Side-chain changes in a minibinder against a DUF3592 domain-containing protein

The target is a DUF3592 domain-containing protein from Burkholderiales, possibly a single domain of it, with the sequence: MCLTVGASLVPLFVKPATTPCAYFSTPVRFIRIDSVPVESRRKTYRFPVVEYSYTVSGKQYTSKRMFCRDSNTVSVDWSKVERFFDDARGGTVVVAWVRPSSPESACISPDIEFSYSVMSNTSTQCRAN

The starting design is a helical minibinder of 87 residues: PSLKERIKEFLKKLEDKEEILSLLRENFSPDMEQAEFVSLHDKVMERIEEKYPEKAEEADDLLDELIQQFIVSPEAAKEILQDVINQ

Backbone model:
Amino acid sequence: MCLTVGASLVPLFVKPATTPCAYFSTPVRFIRIDSVPVESRRKTYRFPVVEYSYTVSGKQYTSKRMFCRDSNTVSVDWSKVERFFDDARGGTVVVAWVRPSSPESACISPDIEFSYSVMSNTSTQCRAN
Amino acid sequence: PSLKERIKEFLKKLEDKEEILSLLRENFSPDMEQAEFVSLHDKVMERIEEKYPEKAEEADDLLDELIQQFIVSPEAAKEILQDVINQ
């Protein structure tokens, strides 16, 4: 089934990472959660750093990839990132999104403005294949 | 237009874009981490501010966007920079 954003009069460009059947979710175990400042002339850039493990079809993987999208058109929302760090350090069970064709390249946020998903009783929506 | 295209168009506005391209080539490595990537930003901005001060705001905006790209995906940011270098 082709996912179209059918609520609009014109098909929107929907990034593949938001297609339910292209990904499945799996709980992660965090190895590292950090916020690393890097000084530049008169400004400081802040880099989120994550490392986590997960299981796909009985095999362990690790990933450092936080964002599912590669778009650079929107700045990182640090208030949401810091909330995520607090929740994850506090034991909230977070899921990563996994593409079956590239299980080693999981990611946590489906979009640039950073939002993440937590495990719920109704969490798995898409077939693995 | 994409960030890659906007960077390429900016370089066309410079009298001596090869000076900037050479600086990028000297300092780019596919193994760069965040600190090195930010240092590259500083080196380029220092040269732009010296030679093209009237274009410094535009350059800083583009390089800031490239660092945001690195935050989101280091591989995508490096691919953009590599493509710019190879023109």

The site on the target combines a strand surface bearing V38, Y45 and F47, a basic loop from S40 to K43, and a largely polar loop from F67 to V76, with I112 nearby. The binder faces it mainly with helices 3 and 4. All structures and binding outcomes here are predictions from a modeled interface, and none is measured. Each variant is compared with the parent sequence, the best design up to that point, and every change named is in the binder.

The V38L variant is predicted to bind less strongly than the parent sequence. From helix 3, the binder's valine rests against the target's V38, S40, Y45 and F47, whereas leucine retains only V38. The longer side chain seems to fit poorly where a compact one reaches the aromatic rings.

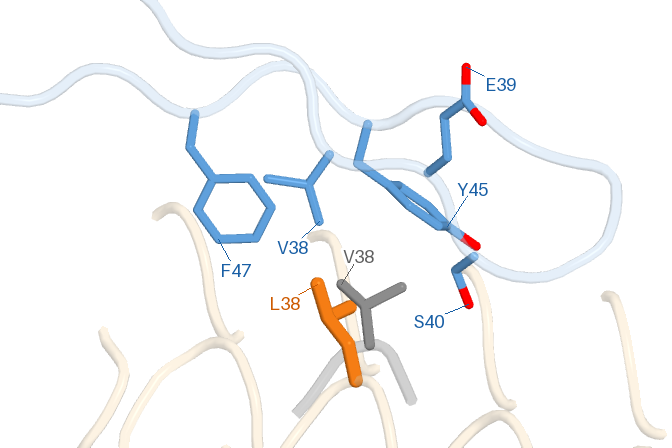
V38L beside target V38, S40, Y45 and F47, with the old side chain in gray, the new one in orange and target residues in blue. Only one of the repeated predictions is pictured each time, with dashes for its possible hydrogen bonds; the text goes by what most predictions agree on, which may be fewer bonds.

The model suggests that Q34S leaves affinity where it was. Serine touches target F47 from helix 3, as glutamine does, so the longer polar side chain apparently adds little. The parent sequence is retained.

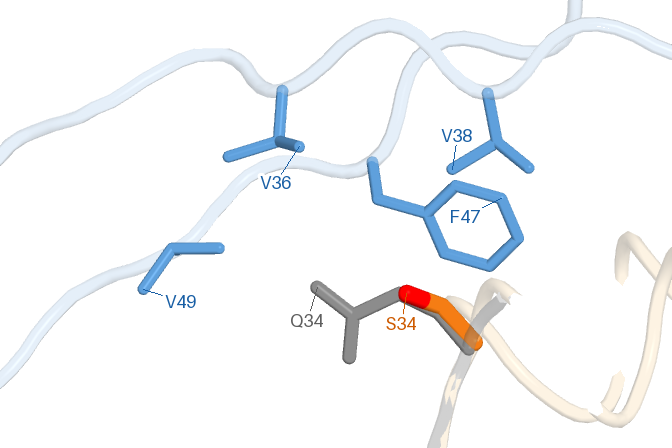
Q34S with target V36, V38, F47 and V49.

After V72E, the binder is expected to lose affinity. Valine, at the end of helix 4, lies against target F67 and I112. Glutamate keeps F67 and hydrogen bonds to S71 but gives up I112, while binder Q69 lets go of target N72. An acid may be unwelcome beside these hydrophobic residues and a loop that already carries D70.

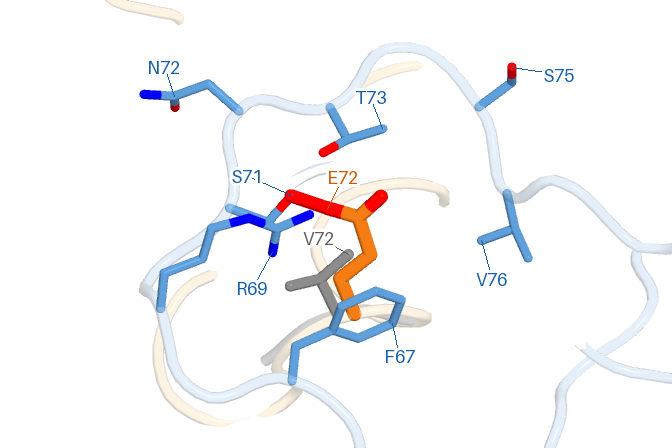
V72E with target F67, S71, N72 and T73.

Set against the parent sequence, I71F is predicted to bind far worse. The isoleucine in helix 4 nestles against target F47, P48 and V76, and with phenylalanine the binder cannot be placed reliably. The space is plausibly too tight for a rigid ring.

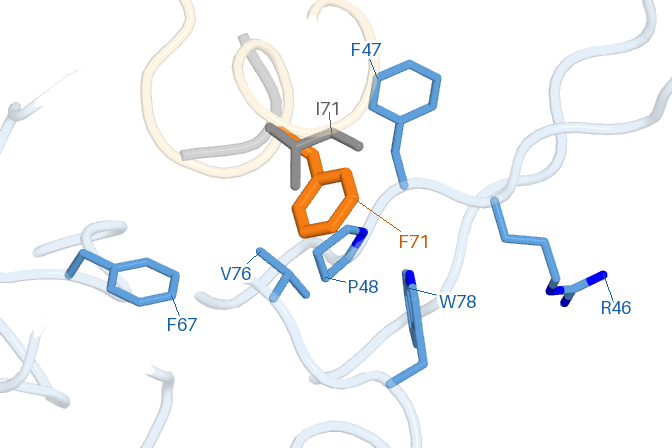
I71F with target F47, P48 and V76.

Introduced together, V38A/D60S/I67V give a severely compromised predicted affinity. Alanine at 38 loses target S40, Y45 and F47, and serine at 60, in helix 4, abandons the salt bridge to target K43. Valine at 67, in the same helix, keeps Y45 and adds F47. Reduced packing and the missing charge pair could both contribute.

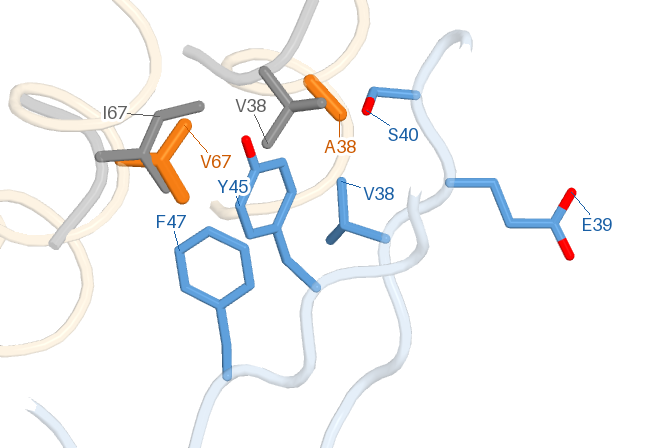
V38A and I67V with target V38, S40, Y45 and F47.

Within the binding region, I67L/V72I/S73D strongly disfavors binding in the model. No dependable arrangement of the complex emerges. The changes reshape the side chains that meet target Y45, F67 and I112, and replace a loop serine that hydrogen bonds to target D70 with a like charge. Repulsion is a reasonable suspect, although no change is isolated.

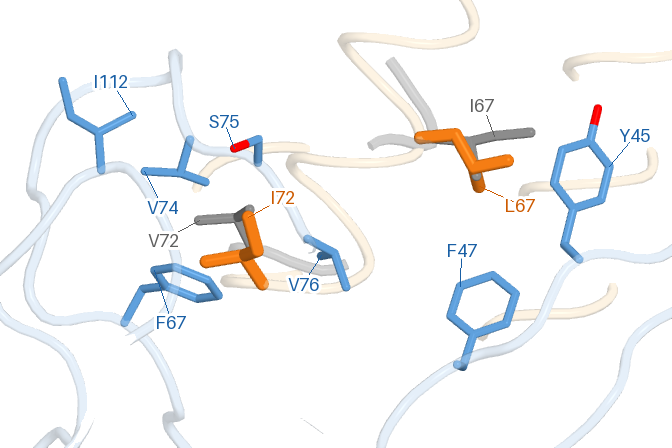
V72I and I67L with target Y45, F47, F67 and I112.

The E49D variant is predicted to bind more strongly, and it becomes the parent sequence. The shorter acid in helix 3 moves its salt bridge from target R41 to R42. Binder M45 also comes against R42, and binder Q68 hydrogen bonds to the backbone of target V76. As binder E46 pairs with R41, the benefit may come from engaging both arginines.

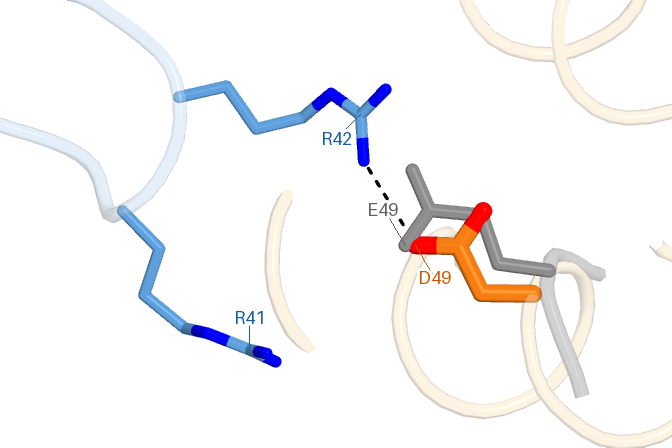
E49D with target R41 and R42.

The model suggests that A35S/E46D/V72K raises affinity further, and all three changes are carried forward. In helix 3, serine at 35 turns a marginal contact with target V38 into a firmer one, and aspartate at 46 preserves the bridge to R41. Lysine at 72 stays against target F67 and adds hydrogen bonds to the backbone of V74 and I112, consistent with a hydrocarbon stem that packs and an amine that reaches carbonyl groups. Elsewhere, binder E65 gains a hydrogen bond to target N72, while binder H41 loses its bond to Y45. The credit cannot be divided among the changes.

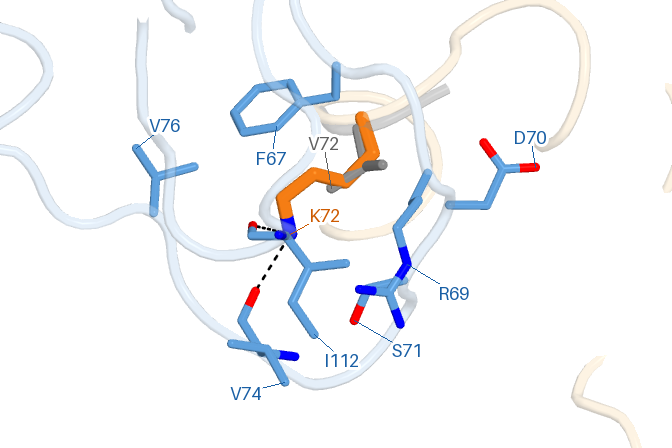
V72K with target F67, S71, V74 and I112.

After K72N, the model shows a loss in affinity relative to the new parent sequence. Asparagine still touches target F67 and bonds to the backbone of V74, but its other backbone partner is N72 instead of I112. Binder E65 also loses its bond to target N72. The length or charge of lysine therefore appears useful.

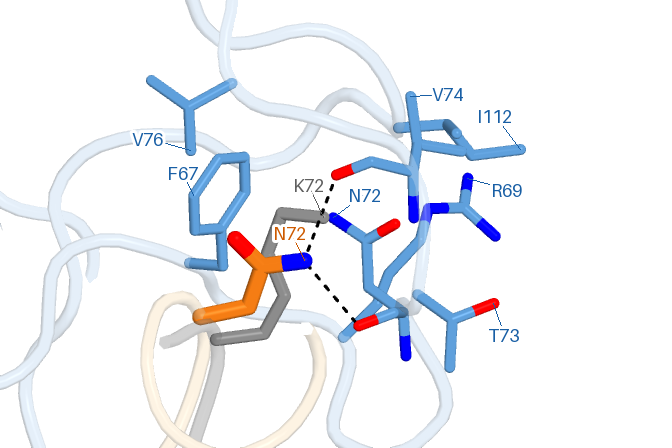
K72N with target F67, N72, V74 and I112.

The computed binding of Q34L/D64Y/E65L/A76K is judged far worse. The binder shifts on the target, and its V38 leaves Y45 and F47. In helix 4, tyrosine at 64 lies against those rings but forfeits the aspartate's salt bridge to target K43 and hydrogen bond to Y45, while leucine at 65 trades the bond to N72 for contact with V74. Leucine at 34 only grazes target V38, and lysine at 76, in helix 5, finds no lasting partner. The added hydrophobic contacts seem a poor substitute for polar pairs that may hold the helices in register.

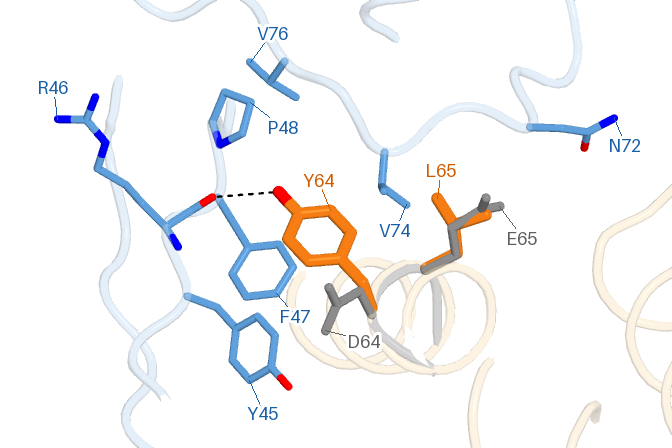
D64Y and E65L with target Y45, F47, N72 and V74, the old binder laid onto the new pose.

Introduced into the binder, Q34M/D49E/Q68R/Q69K gives an improved predicted affinity, and this variant becomes the parent sequence. Where glutamine at 34 meets only target F47, flexible methionine spreads across V36, V38, F47 and V49. Lysine at 69, in helix 4, extends its contact from target N72 to S71 and D70, forming a salt bridge with the latter. Arginine at 68 stays against N72, and the restored glutamate at 49 keeps the bridge to R42, which thus does not require aspartate. Methionine and lysine offer the likeliest explanations, though neither is introduced alone.

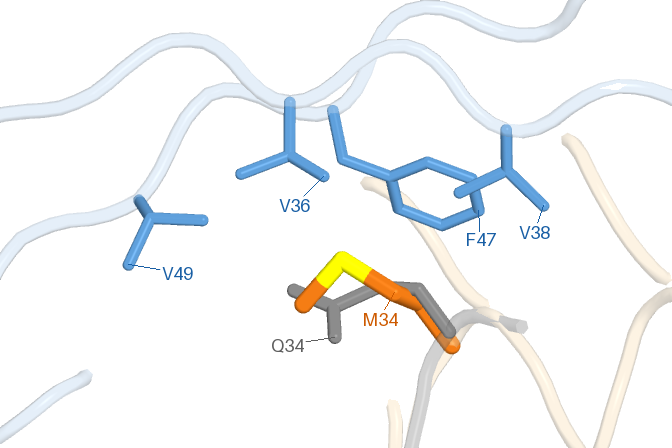
Q34M with target V36, V38, F47 and V49.

At the strand surface, M34F is predicted to disfavor binding. Phenylalanine keeps target V38 and F47 and reaches Y45, but leaves V36 and V49, and the binder's own V38 loses F47. Hydrophobicity alone appears insufficient, perhaps because a ring cannot follow the surface as methionine does.

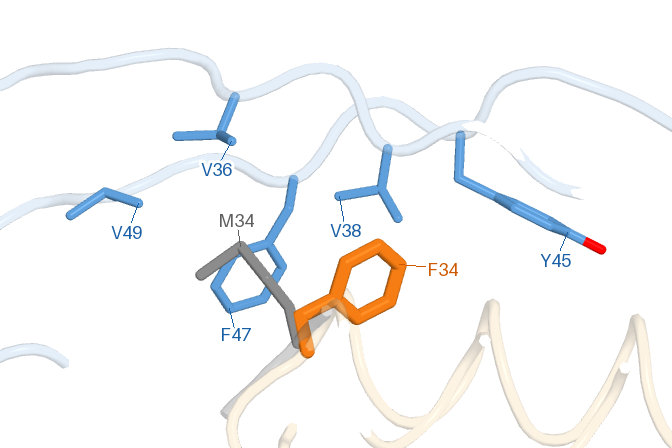
M34F with target V36, V38, Y45, F47 and V49.

The D42E/D46K/K69E variant is expected to bind far less strongly. Its position on the target is too uncertain to assign contacts. In the parent sequence, D42 in helix 3 hydrogen bonds to target S40 and the backbone of R41, while D46 and K69 pair with target R41 and D70. Reversing the latter charges would turn attraction into repulsion, and lengthening D42 may add to the cost.

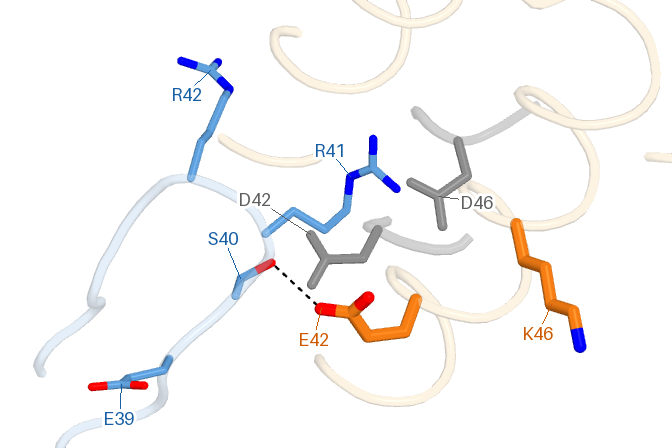
D42E and D46K with target S40, R41 and R42.

The model suggests that I67W leaves affinity far lower than before. Isoleucine sits against target Y45, and tryptophan yields no trustworthy complex. As at position 71, a bulky ring probably crowds a closely fitted part of helix 4.

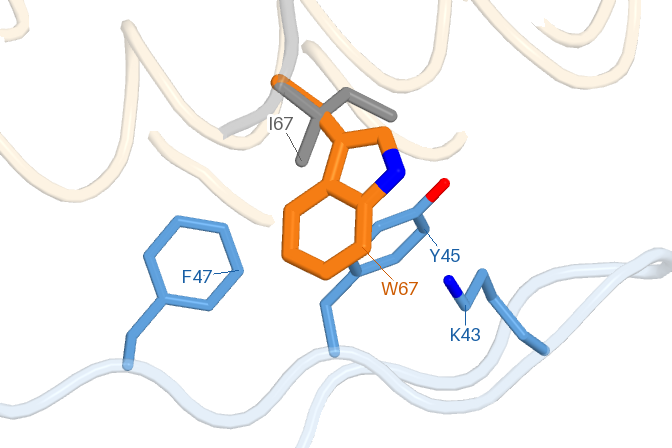
I67W with target K43, Y45 and F47, the variant laid onto the earlier design's pose.

After K69R, the binder is expected to show a loss in affinity. Arginine retains the lysine's contacts with target D70, S71 and N72, including the salt bridge, and adds a hydrogen bond to N72. The contacts do not explain this result.

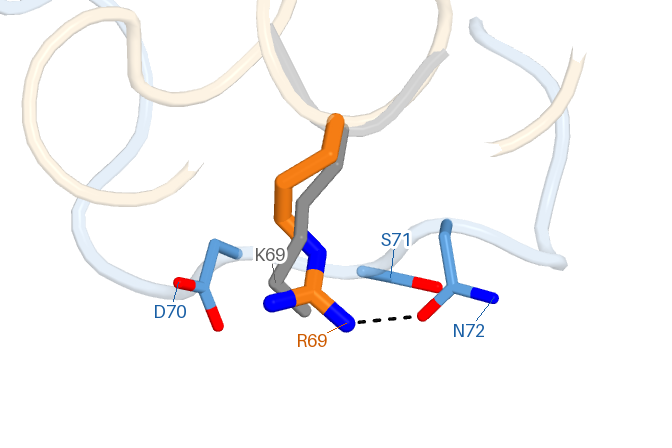
K69R with target D70, S71 and N72.

Compared with the parent sequence, M34D/E65D/K72E is predicted to bind far worse. The model finds no convincing placement for it. The changes put a charge where methionine covers the hydrophobic strands, shorten the acid that bonds to target N72, and swap the lysine near target D70 and the V74 and I112 backbone for an acid. The last echoes V72E, but any of them could contribute.

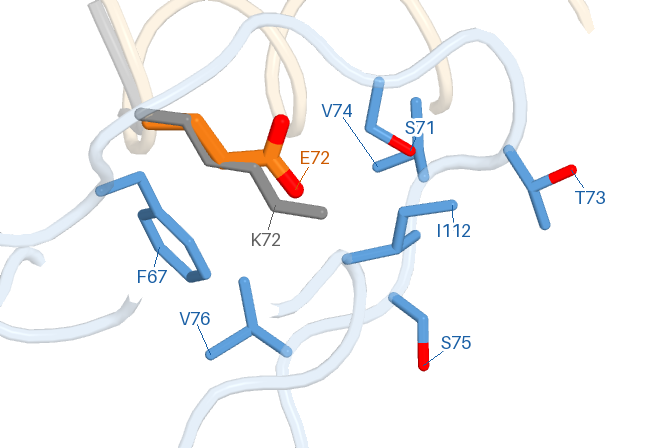
K72E with target F67, V74 and I112.

Introduced alone, E65L gives a compromised predicted affinity. Leucine touches target N72 but cannot reproduce the glutamate's hydrogen bond, and binder K72 loses contact with target D70. This edge of the interface seems to prefer a polar partner.

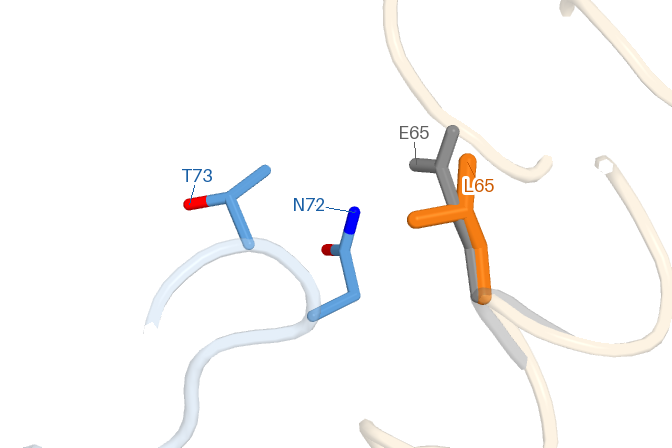
E65L with target N72 and T73.

Facing the basic loop, D42S disfavors binding in the model. Serine touches target R41 but lacks the aspartate's hydrogen bonds to S40 and the R41 backbone. A small hydroxyl apparently cannot replace a carboxylate at this positively charged surface.

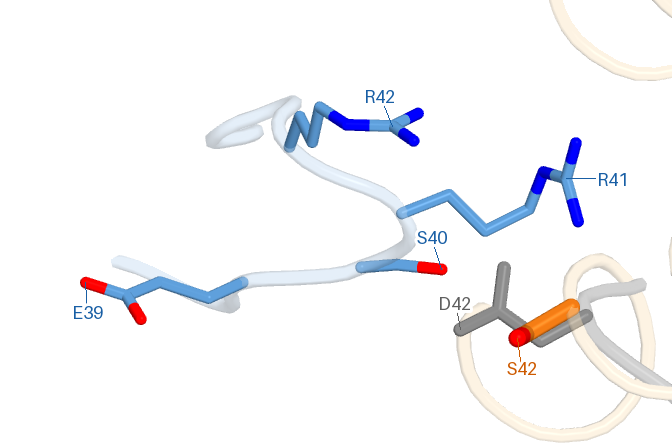
D42S with target S40, R41 and R42.

The P1M/M34Q/S73D/A76E variant is predicted to bind far less strongly. Glutamine at 34 falls back to target F47 alone. Aspartate at 73 loses the serine's contact with target D70, and glutamate at 76 brings a like charge close to that residue. The N-terminal position makes no steady contact either way. Lost hydrophobic coverage and repulsion may well act together.

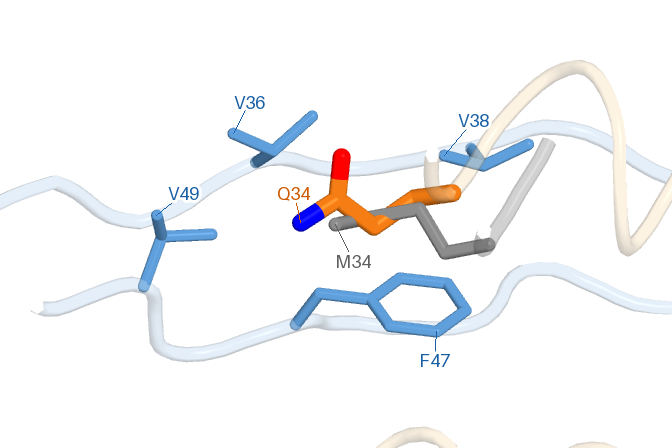
M34Q with target V36, V38, F47 and V49.

The best design overall is the one obtained with Q34M/D49E/Q68R/Q69K. It differs from the start by Q34M/A35S/E46D/Q68R/Q69K/V72K, has a confidently modeled interface, and is predicted to bind far better than the starting design. Its sequence is: PSLKERIKEFLKKLEDKEEILSLLRENFSPDMEMSEFVSLHDKVMDRIEEKYPEKAEEADDLLDELIRKFIKSPEAAKEILQDVINQ

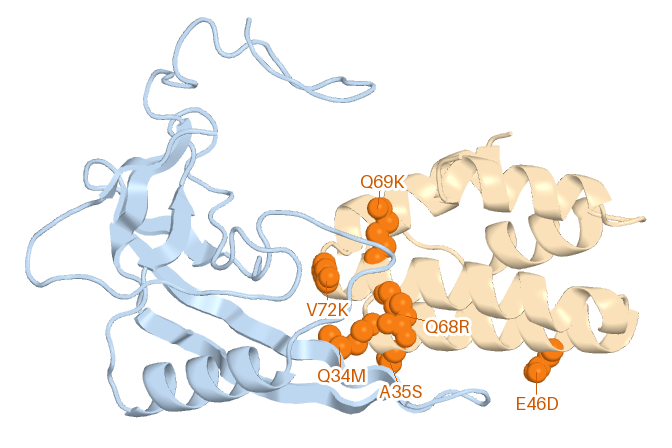
The whole final complex, with the target in pale blue, the binder in pale orange and side chains that differ from the start as orange spheres.

The predictions favor a binder that matches each part of this site with a different chemistry. Over the strands around target Y45 and F47, they favor closely fitted, nonaromatic side chains: methionine at binder position 34, valine at 38 and isoleucine at 67 and 71, alongside the unvaried F70. Toward the basic loop, they favor acids: aspartate at 42 for the target's S40 and R41 backbone, and carboxylates at 46, 49, 60 and 64 for its R41, R42 and K43, although the support for 46, 60 and 64 comes from combined changes. Around target D70 and N72, they favor lysine at binder positions 69 and 72 and a hydrogen-bonding glutamate at 65. The changes to avoid, on the same computed evidence, are aromatic rings at 34, 67 or 71, a bulkier residue at 38, the loss of polar partners at 42 or 65, and probably any added negative charge at 69, 72, 73 or 76, near the target's D70.